Designing a minibinder for an HK97 gp10 family phage protein

How can a small protein grip a surface that combines an exposed strand, which needs hydrogen-bond partners, with a greasy proline-rich loop and nearby histidines and acids? That is the problem posed by this site on an HK97 gp10 family phage protein from Streptomonospora. All structures and binding outcomes here are computed predictions, never assay measurements.

Target: MRNHDRLTPSQQEALLREIGRTLVKAAPRNWDELTLECDALFDFSTTKATAVLDDGSTEQVSTPAEVAVKLGQLRAGMYSPGKGTWYKAVYRVTRPGRFKVHYSYDEEPSFPIPTHDHDFLVDSRVYPRDNDATPDWLRRRLAAALEAEAIAKANGN

Starting binder: MLSKKELKLLKEKLKEAFKKEGYSVVLGGYIKSVRKKFKENPEFTLEVKSSSMLKKIKNKSLKKNIKKALEEVIKKRKK

Structure prediction before any mutation:
Amino acid sequence: MRNHDRLTPSQQEALLREIGRTLVKAAPRNWDELTLECDALFDFSTTKATAVLDDGSTEQVSTPAEVAVKLGQLRAGMYSPGKGTWYKAVYRVTRPGRFKVHYSYDEEPSFPIPTHDHDFLVDSRVYPRDNDATPDWLRRRLAAALEAEAIAKANGN
Amino acid sequence: MLSKKELKLLKEKLKEAFKKEGYSVVLGGYIKSVRKKFKENPEFTLEVKSSSMLKKIKNKSLKKNIKKALEEVIKKRKK
């Protein structure tokens, strides 16, 4: 939960190590680099993993649903009041087992299906941002979502 | 309105559709949107068959997989 489940840096690292172990276990034995890409909102996320193999080719890595759950826990635990949480994460593992993660708080998440403006409003109610932490693309989606909600209520929805 | 069994089938089949394209997913919001369409839109079967709700999906394979998933739920409801 956002207010009572805030993760310490040590707890964040523990989750990232668990994700890394799961990725390595799922990866082909000749992997050279693993990349996990997550795009997320409160009720909607997609996670995709790929491996670069020792011959330079790439291969999809099938990840257990547990990875998406753990990424959701991480996202919730990284919420900072007034600053929200991240929309995108890129997680990389290289041999012999080093990992790096990059979080994007201000880039619009990229999903393989279209999103509704309401999806962002739901997320922003759970993970509020101050005005100065709200990028223009998000401000536009929130304004559109609020307008649509007001119209629906006026029509008895 | 979807029954509990139909909702379980919807969740399972949609996750499978994304998994075939390499995605691990949380679909709570999408499931809620689909449930609302089943409840409120008598033309939803036609919208699925025409792919009108799926037009913006660029990945043809994913689009096809999602369409099949929705059609399975529609077929289950007729029984």
């Amino acid at each position: 939960m956002r207010n009572h489940d805030r993760l310490t840096p040590s707890q964040q690292e523990a989750l990232l190590r668990e994700i890394g172990r799961t990725l390595v276990k799922a990866a082909p034995r000749n992997w050279d680099e693993l990349t996990l890409e997550c795009d997320a909102l409160f009720d909607f996320s997609t996670t995709k993993a790929t491996a670069v193999l020792d011959d330079g080719s790439t291969e999809q890595v099938s990840t257990p649903a547990e990875v998406a759950v753990k990424l959701g826990q991480l996202r919730a635990g990284m919420y900072s009041p007034g600053k929200g949480t991240w929309y995108k994460a890129v997680y990389r593992v290289t041999r012999p087992g080093r990992f790096k993660v990059h979080y994007s708080y201000d880039e619009e998440p990229s999903f393989p299906i279209p999103t509704h403006d309401h999806d962002f409003l739901v997320d922003s109610r759970v993970y509020p941002r101050d005005n100065d932490a709200t990028p223009d693309w998000l401000r536009r989606r929130l304004a559109a979502a609020l307008e649509a909600e007001a119209i629906a209520k006026a029509n008895g929805n | 309105m979807l029954s509990k069994k139909e909702l379980k089938l919807l969740k399972e089949k949609l996750k499978e559709a994304f998994k075939k394209e390499g995605y691990s997913v949380v679909l709570g919001g999408y499931i809620k949107s689909v449930r609302k369409k089943f409840k409120e839109n008598p033309e939803f079967t036609l919208e699925v068959k025409s792919s009108s709700m799926l037009k913006k999906i660029k990945n043809k394979s994913l689009k096809k997989n999602i369409k099949k998933a929705l059609e399975e739920v529609i077929k289950k409801r007729k029984k």

The binder's short strand, Ser24 to Val26, pairs with the target's Ser45 to Thr47, while binder Phe18 rests on target Pro112 and Ile113. Each step makes a substitution in the parent, the best design so far, which stays unchanged unless stated. Substituted residues are the binder's, and their contact partners are the target's.

Problem: Tyr23, in the loop before the binder's strand, lies against Thr46, Lys48 and Pro112. Should Y23F be avoided?

Solution: Yes, predicted binding drops. Phenylalanine keeps Lys48 and Pro112 but loses Thr46, suggesting that the hydroxyl helps seat the ring.

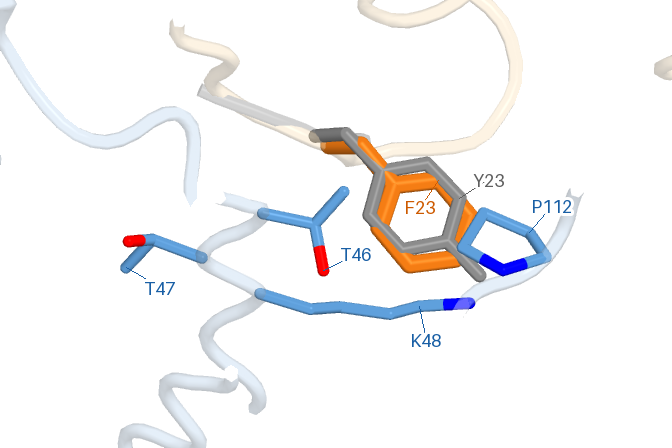
Y23F with target Thr46, Lys48 and Pro112; close-ups show the old side chain gray, the new orange and target residues blue. Throughout, dashed lines are the polar contacts of just the one model drawn; the text follows the consensus of the predictions, so the two can differ.

Problem: Tyr30, in the binder's second helix, rests on Ile113. What is the binding consequence of Y30R?

Solution: Reduced binding is predicted. Arginine forms a salt bridge with Asp119 but leaves Ile113, and binder Lys32 loses its bridge to Asp43. Charge pairing seems a poor substitute for hydrophobic contact here.

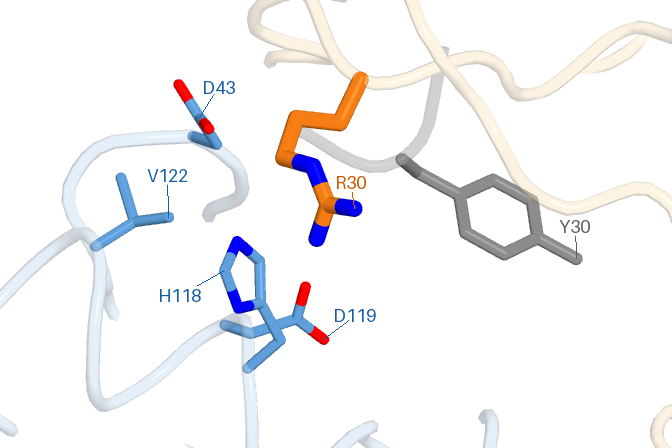
Y30R near target Asp43 and Asp119, with the old binder overlaid on the new pose.

Problem: Ser24 shares a backbone hydrogen bond with Thr47. Does S24D improve on the parent?

Solution: No, computed binding declines. The backbone bond survives, aspartate hydrogen-bonds to Thr63, and binder Lys19 reaches target Ser62 and Thr63. These gains leave the decline unexplained.

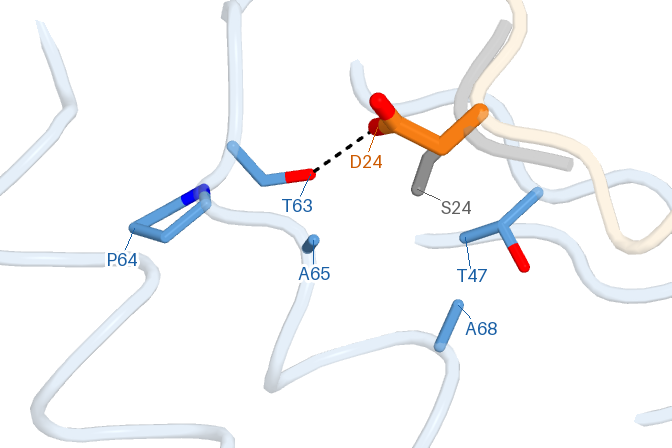
S24D beside target Thr47 and Thr63.

Problem: Ser33, in the second helix, only grazes His116. Should S33H be avoided?

Solution: Not necessarily; it is predicted to be neutral. Histidine leans on and hydrogen-bonds to His116 and Asp119, perhaps just repaying the cost of stripping water from these polar groups.

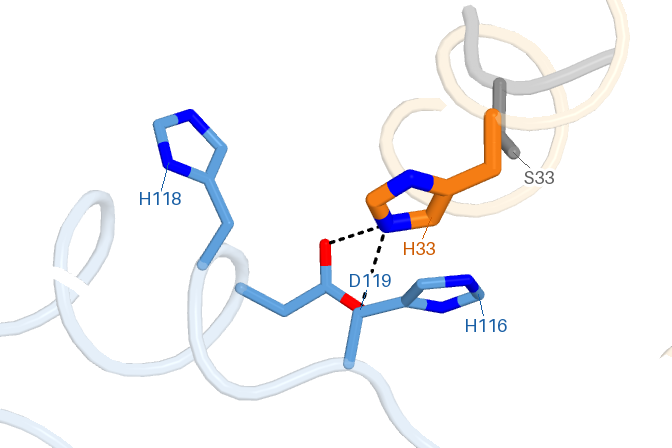
S33H with target His116, His118 and Asp119.

Problem: Lys56, in the third helix, touches Pro114. What does K56N do to binding?

Solution: Modelled binding is essentially unaltered. Asparagine also touches Pro114, so this contact appears to need neither length nor charge.

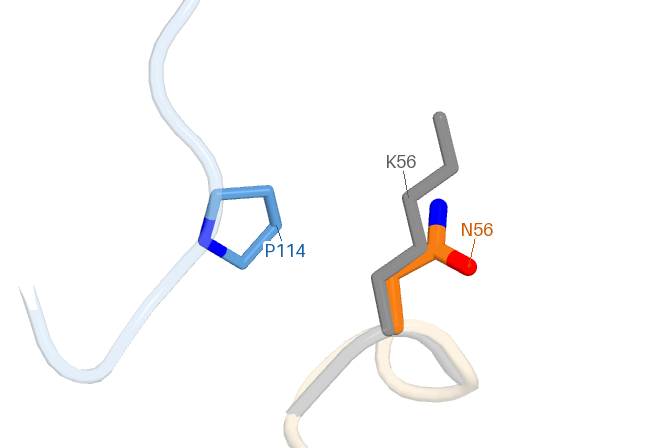
K56N beside target Pro114.

Problem: Val25, midway along the binder's strand, sits against Thr46. Does V25P bind better than the parent?

Solution: No, predicted binding falls steeply. Proline only brushes Ser45 and Thr46, although binder Phe18 now meets Thr46. Proline lacks a backbone NH and probably distorts a strand that valine suits well.

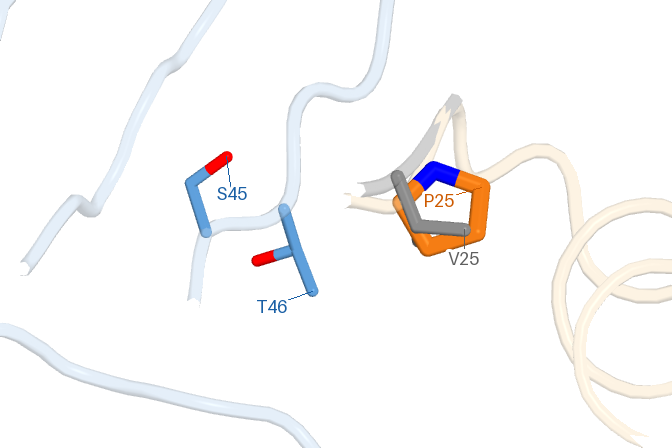
V25P with target Ser45 and Thr46.

Problem: Gly28, at the start of the second helix, hydrogen-bonds to the backbone of Asp43. Should G28A be avoided?

Solution: Yes, computed binding drops. The bond remains and the methyl group touches Asp43, but binder Tyr30 loses Ile113. Even a small side chain may nudge the helix out of place.

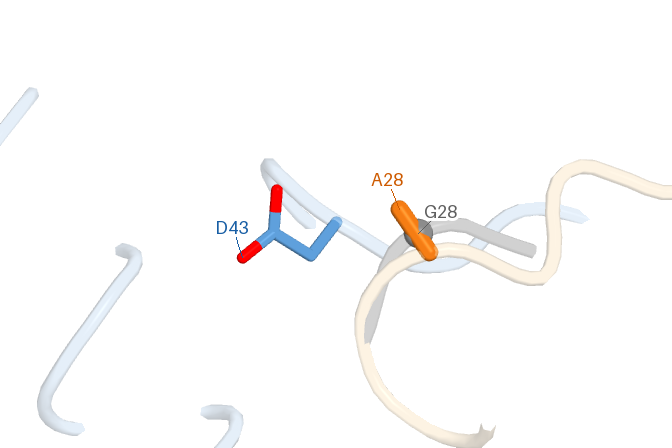
G28A beside target Asp43.

Problem: The parent still has Val25 against Thr46. What is the consequence of V25R?

Solution: Greatly reduced binding is predicted, and the binder cannot be placed reliably. Like the proline result, this suggests a need for a compact, strand-favoring hydrophobic residue.

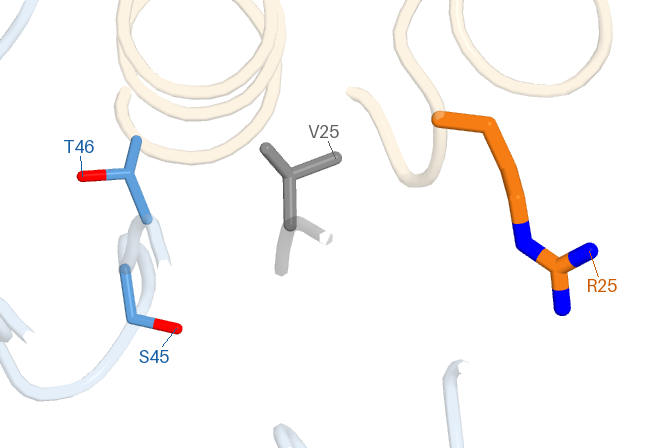
V25R overlaid on the earlier pose, near target Ser45 and Thr46.

Problem: Glu6, in the first helix, makes no lasting contact with the target. Does E6D improve binding?

Solution: Yes, predicted binding improves, and E6D enters the parent. Aspartate makes no steady contact either. Elsewhere, binder Ser24, Val26 and Tyr30 gain contact with Thr63, Asp43 and His116 respectively, while binder Lys32 loses its salt bridge to Asp43. Any effect is presumably indirect.

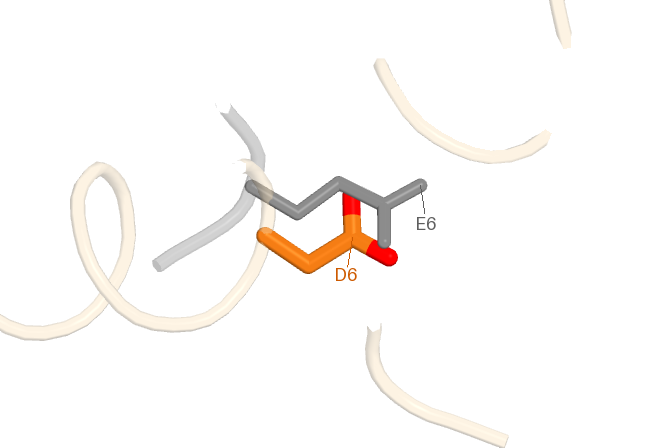
E6D, with the old binder overlaid on the new pose and no target residue close enough to draw.

Problem: Lys36, in the second helix, lies along His118. Should K36Y be avoided?

Solution: Yes, modelled binding drops. Tyrosine merely skims Asn157, and binder Ser24, Gly29 and Tyr30 lose contacts with Thr63, Asp43 and Ile113 respectively. A rigid, neutral ring may suit this spot less than a flexible, charged chain.

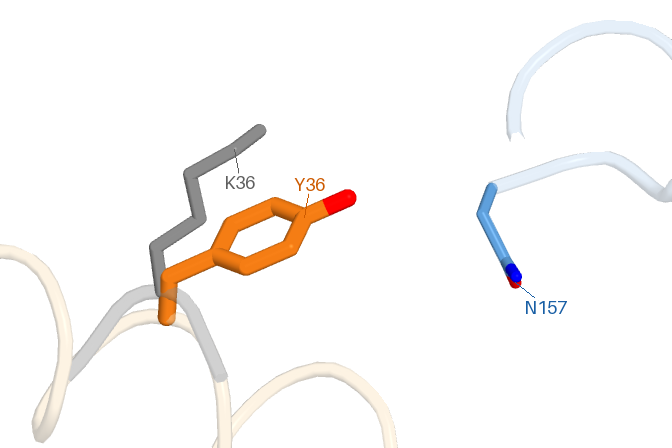
K36Y near target Asn157, with the old binder overlaid on the new pose.

Problem: Tyr30 now nestles against Phe44, Ile113 and His116. What is the binding consequence of Y30H?

Solution: Sharply reduced binding is predicted. Histidine makes only glancing contact with Phe44, Ile113 and Pro114, and binder Ser24, Gly29 and Ser33 lose contacts too. Taken with Y30R, this suggests that the patch needs a large, mostly hydrophobic ring.

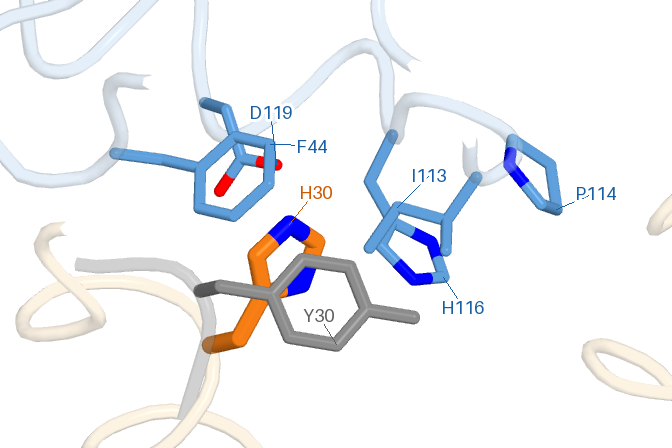
Y30H among target Phe44, Ile113, Pro114 and His116.

Problem: Ile66, in the fourth helix, just grazes Ile113. Does I66V bind better than the parent?

Solution: Yes, computed binding improves, and I66V joins E6D in the parent. Valine has no steady target contact, so the interface offers no explanation; the smaller residue might let the binder's helices settle better.

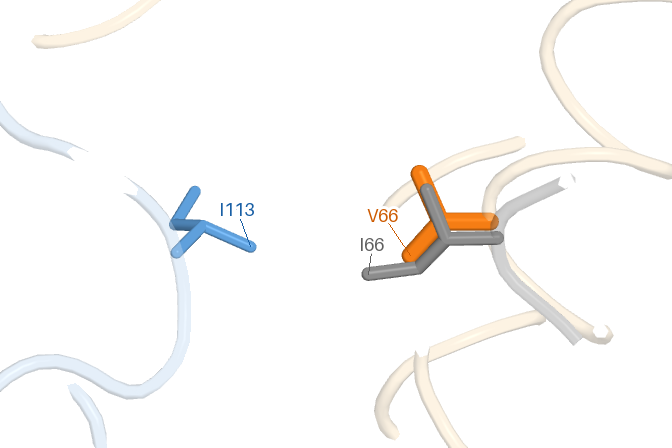
I66V near target Ile113.

Problem: Glu40, late in the second helix, touches Ala152. Should E40Q be avoided?

Solution: Yes, predicted binding drops. Glutamine touches Ala148 as well as Ala152, while binder Ser33 gains His118 and binder Lys39 makes a backbone hydrogen bond with Asn157. The added contacts do not account for the loss.

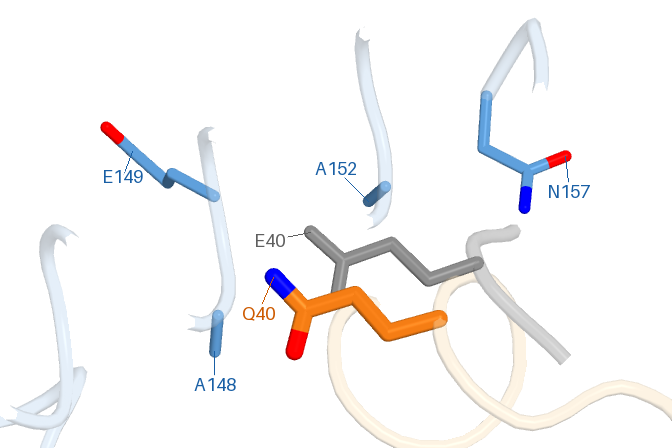
E40Q with target Ala148, Glu149, Ala152 and Asn157.

Problem: Lys36 still lies along His118 in the updated parent. What does K36Y do in this setting?

Solution: Reduced binding is again predicted. This time tyrosine keeps His118, and binder Lys37 gains His116. The common factor may be the loss of positive charge near the target's acidic Glu149.

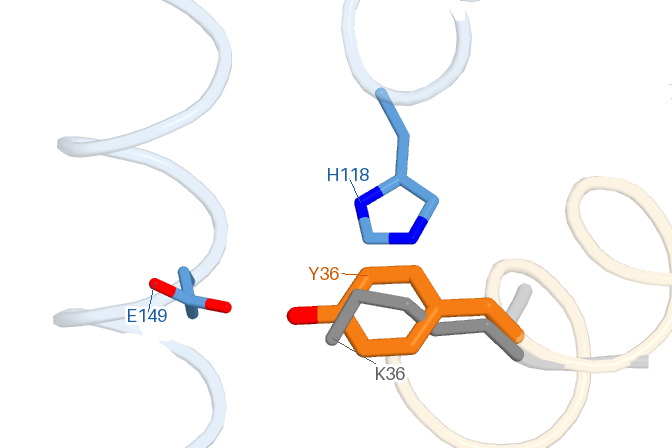
K36Y with target His118 and Glu149.

Problem: Lys37, in the same helix, has no persistent target contact. Does K37I improve binding?

Solution: Yes, modelled binding improves, and K37I is carried forward. Isoleucine rests on His116, and binder Pro42 meets Asn157. A nonpolar side chain plausibly covers the histidine ring better than a mobile lysine does.

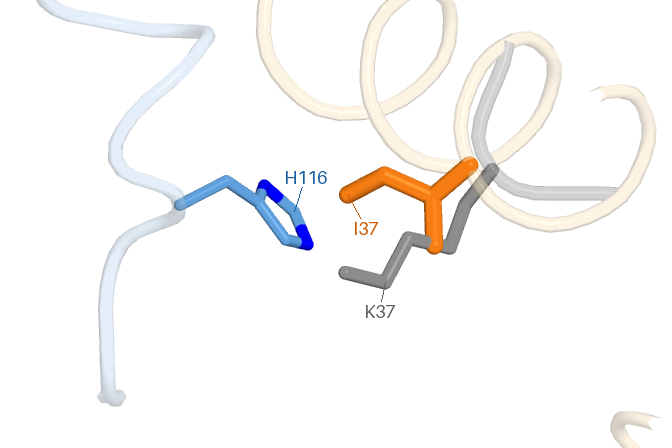
K37I beside target His116.

Problem: Ile37 now rests on His116. Should I37L be avoided?

Solution: Not necessarily; predicted binding is about level, and the parent keeps isoleucine. Leucine only brushes His116, and binder Pro42 loses Asn157. Hydrophobic character may therefore matter more than these particular contacts.

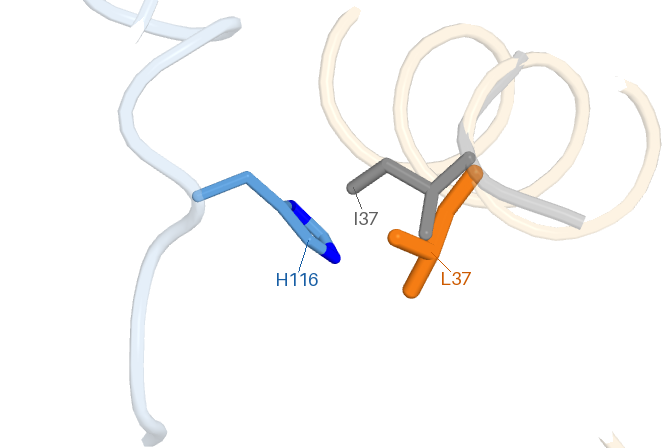
I37L beside target His116.

Problem: In this parent, Ser33 touches His116 and hydrogen-bonds to Asp119. What is the consequence of S33K?

Solution: Much weaker binding is predicted. Lysine keeps His116 but loses Asp119. Binder Gly29, Tyr30 and Lys36 also lose contacts, although binder Gly22 bonds to Gln60 and binder Lys32 regains Asp43. Since histidine was tolerated earlier, length and charge seem likelier causes than bulk alone.

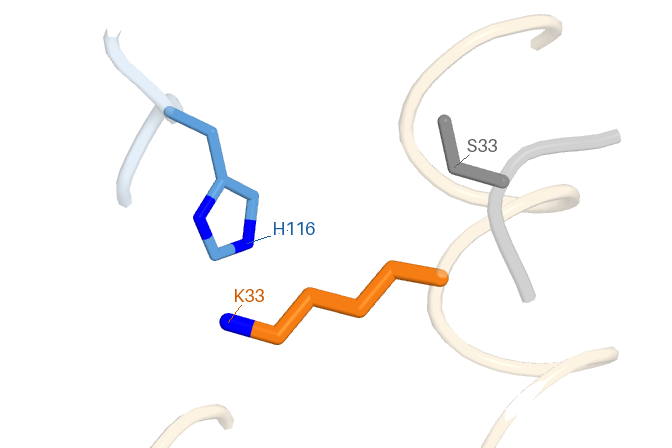
S33K near target His116, with the old binder overlaid on the new pose.

Problem: Tyr23 still spans Thr46, Lys48 and Pro112. Does Y23L bind better than the parent?

Solution: No, computed binding declines severely, and no dependable binding arrangement emerges. Given the milder loss with phenylalanine, both the flat ring and its hydroxyl probably contribute.

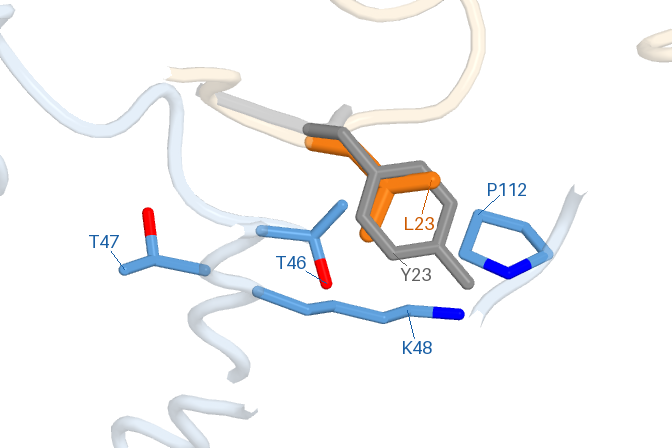
Y23L with target Thr46, Lys48 and Pro112.

Problem: Gly28 retains its backbone hydrogen bond with Asp43. Should G28N be avoided?

Solution: Yes, predicted binding drops heavily. That bond persists, but binder Gly29 loses a hydrogen bond to Asp43 and binder Pro42 leaves Asn157. As with alanine, the likely trouble is too little room for a side chain.

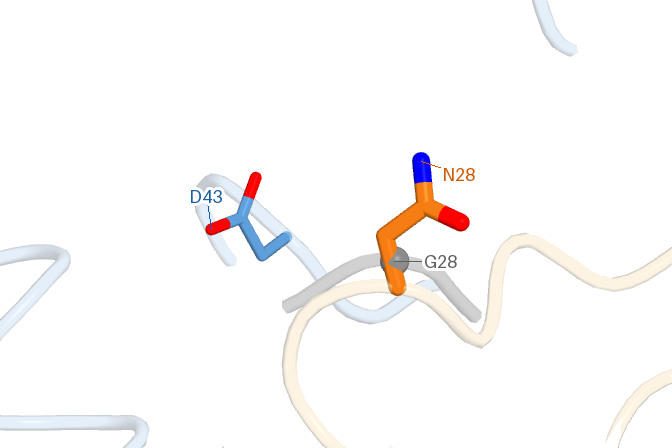
G28N beside target Asp43.

The best design overall carries E6D, K37I and I66V. It is predicted to bind far better than the starting binder, with a confidently modelled interface.

Final binder: MLSKKDLKLLKEKLKEAFKKEGYSVVLGGYIKSVRKIFKENPEFTLEVKSSSMLKKIKNKSLKKNVKKALEEVIKKRKK

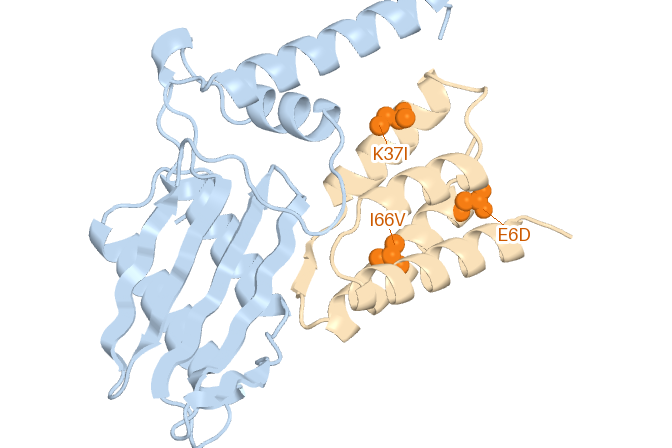
The final complex, target pale blue and binder pale orange, with side chains that differ from the start as orange spheres.

For this target, the predictions favor backbone pairing along its Asp43 to Thr47 stretch, supplied by binder Ser24 to Val26 and by Gly28 and Gly29. They favor valine at binder position 25, glycine at 28, and tyrosines at 23 and 30, which span the gap between the target's strand and its Pro112 to His116 loop. Binder Phe18, Met53, Ile57 and Leu62 add hydrophobic cover to that loop, though none was varied.

Along the binder's second helix, the predictions favor serine or histidine at 33 for target Asp119, lysine at 36, which forms a salt bridge with target Glu149 in the final model, and isoleucine or leucine at 37 near target His116. Glutamate is preferred to glutamine at 40, despite the like charge of Glu149 nearby. Position 56 accepts lysine or asparagine, while the shorter Asp6 and Val66 appear to help indirectly.

The predictions argue against proline or arginine at 25, a side chain at 28, replacing either tyrosine, aspartate at 24, lysine at 33 and tyrosine at 36. Extra polar contacts alone are an unreliable guide to better predicted binding.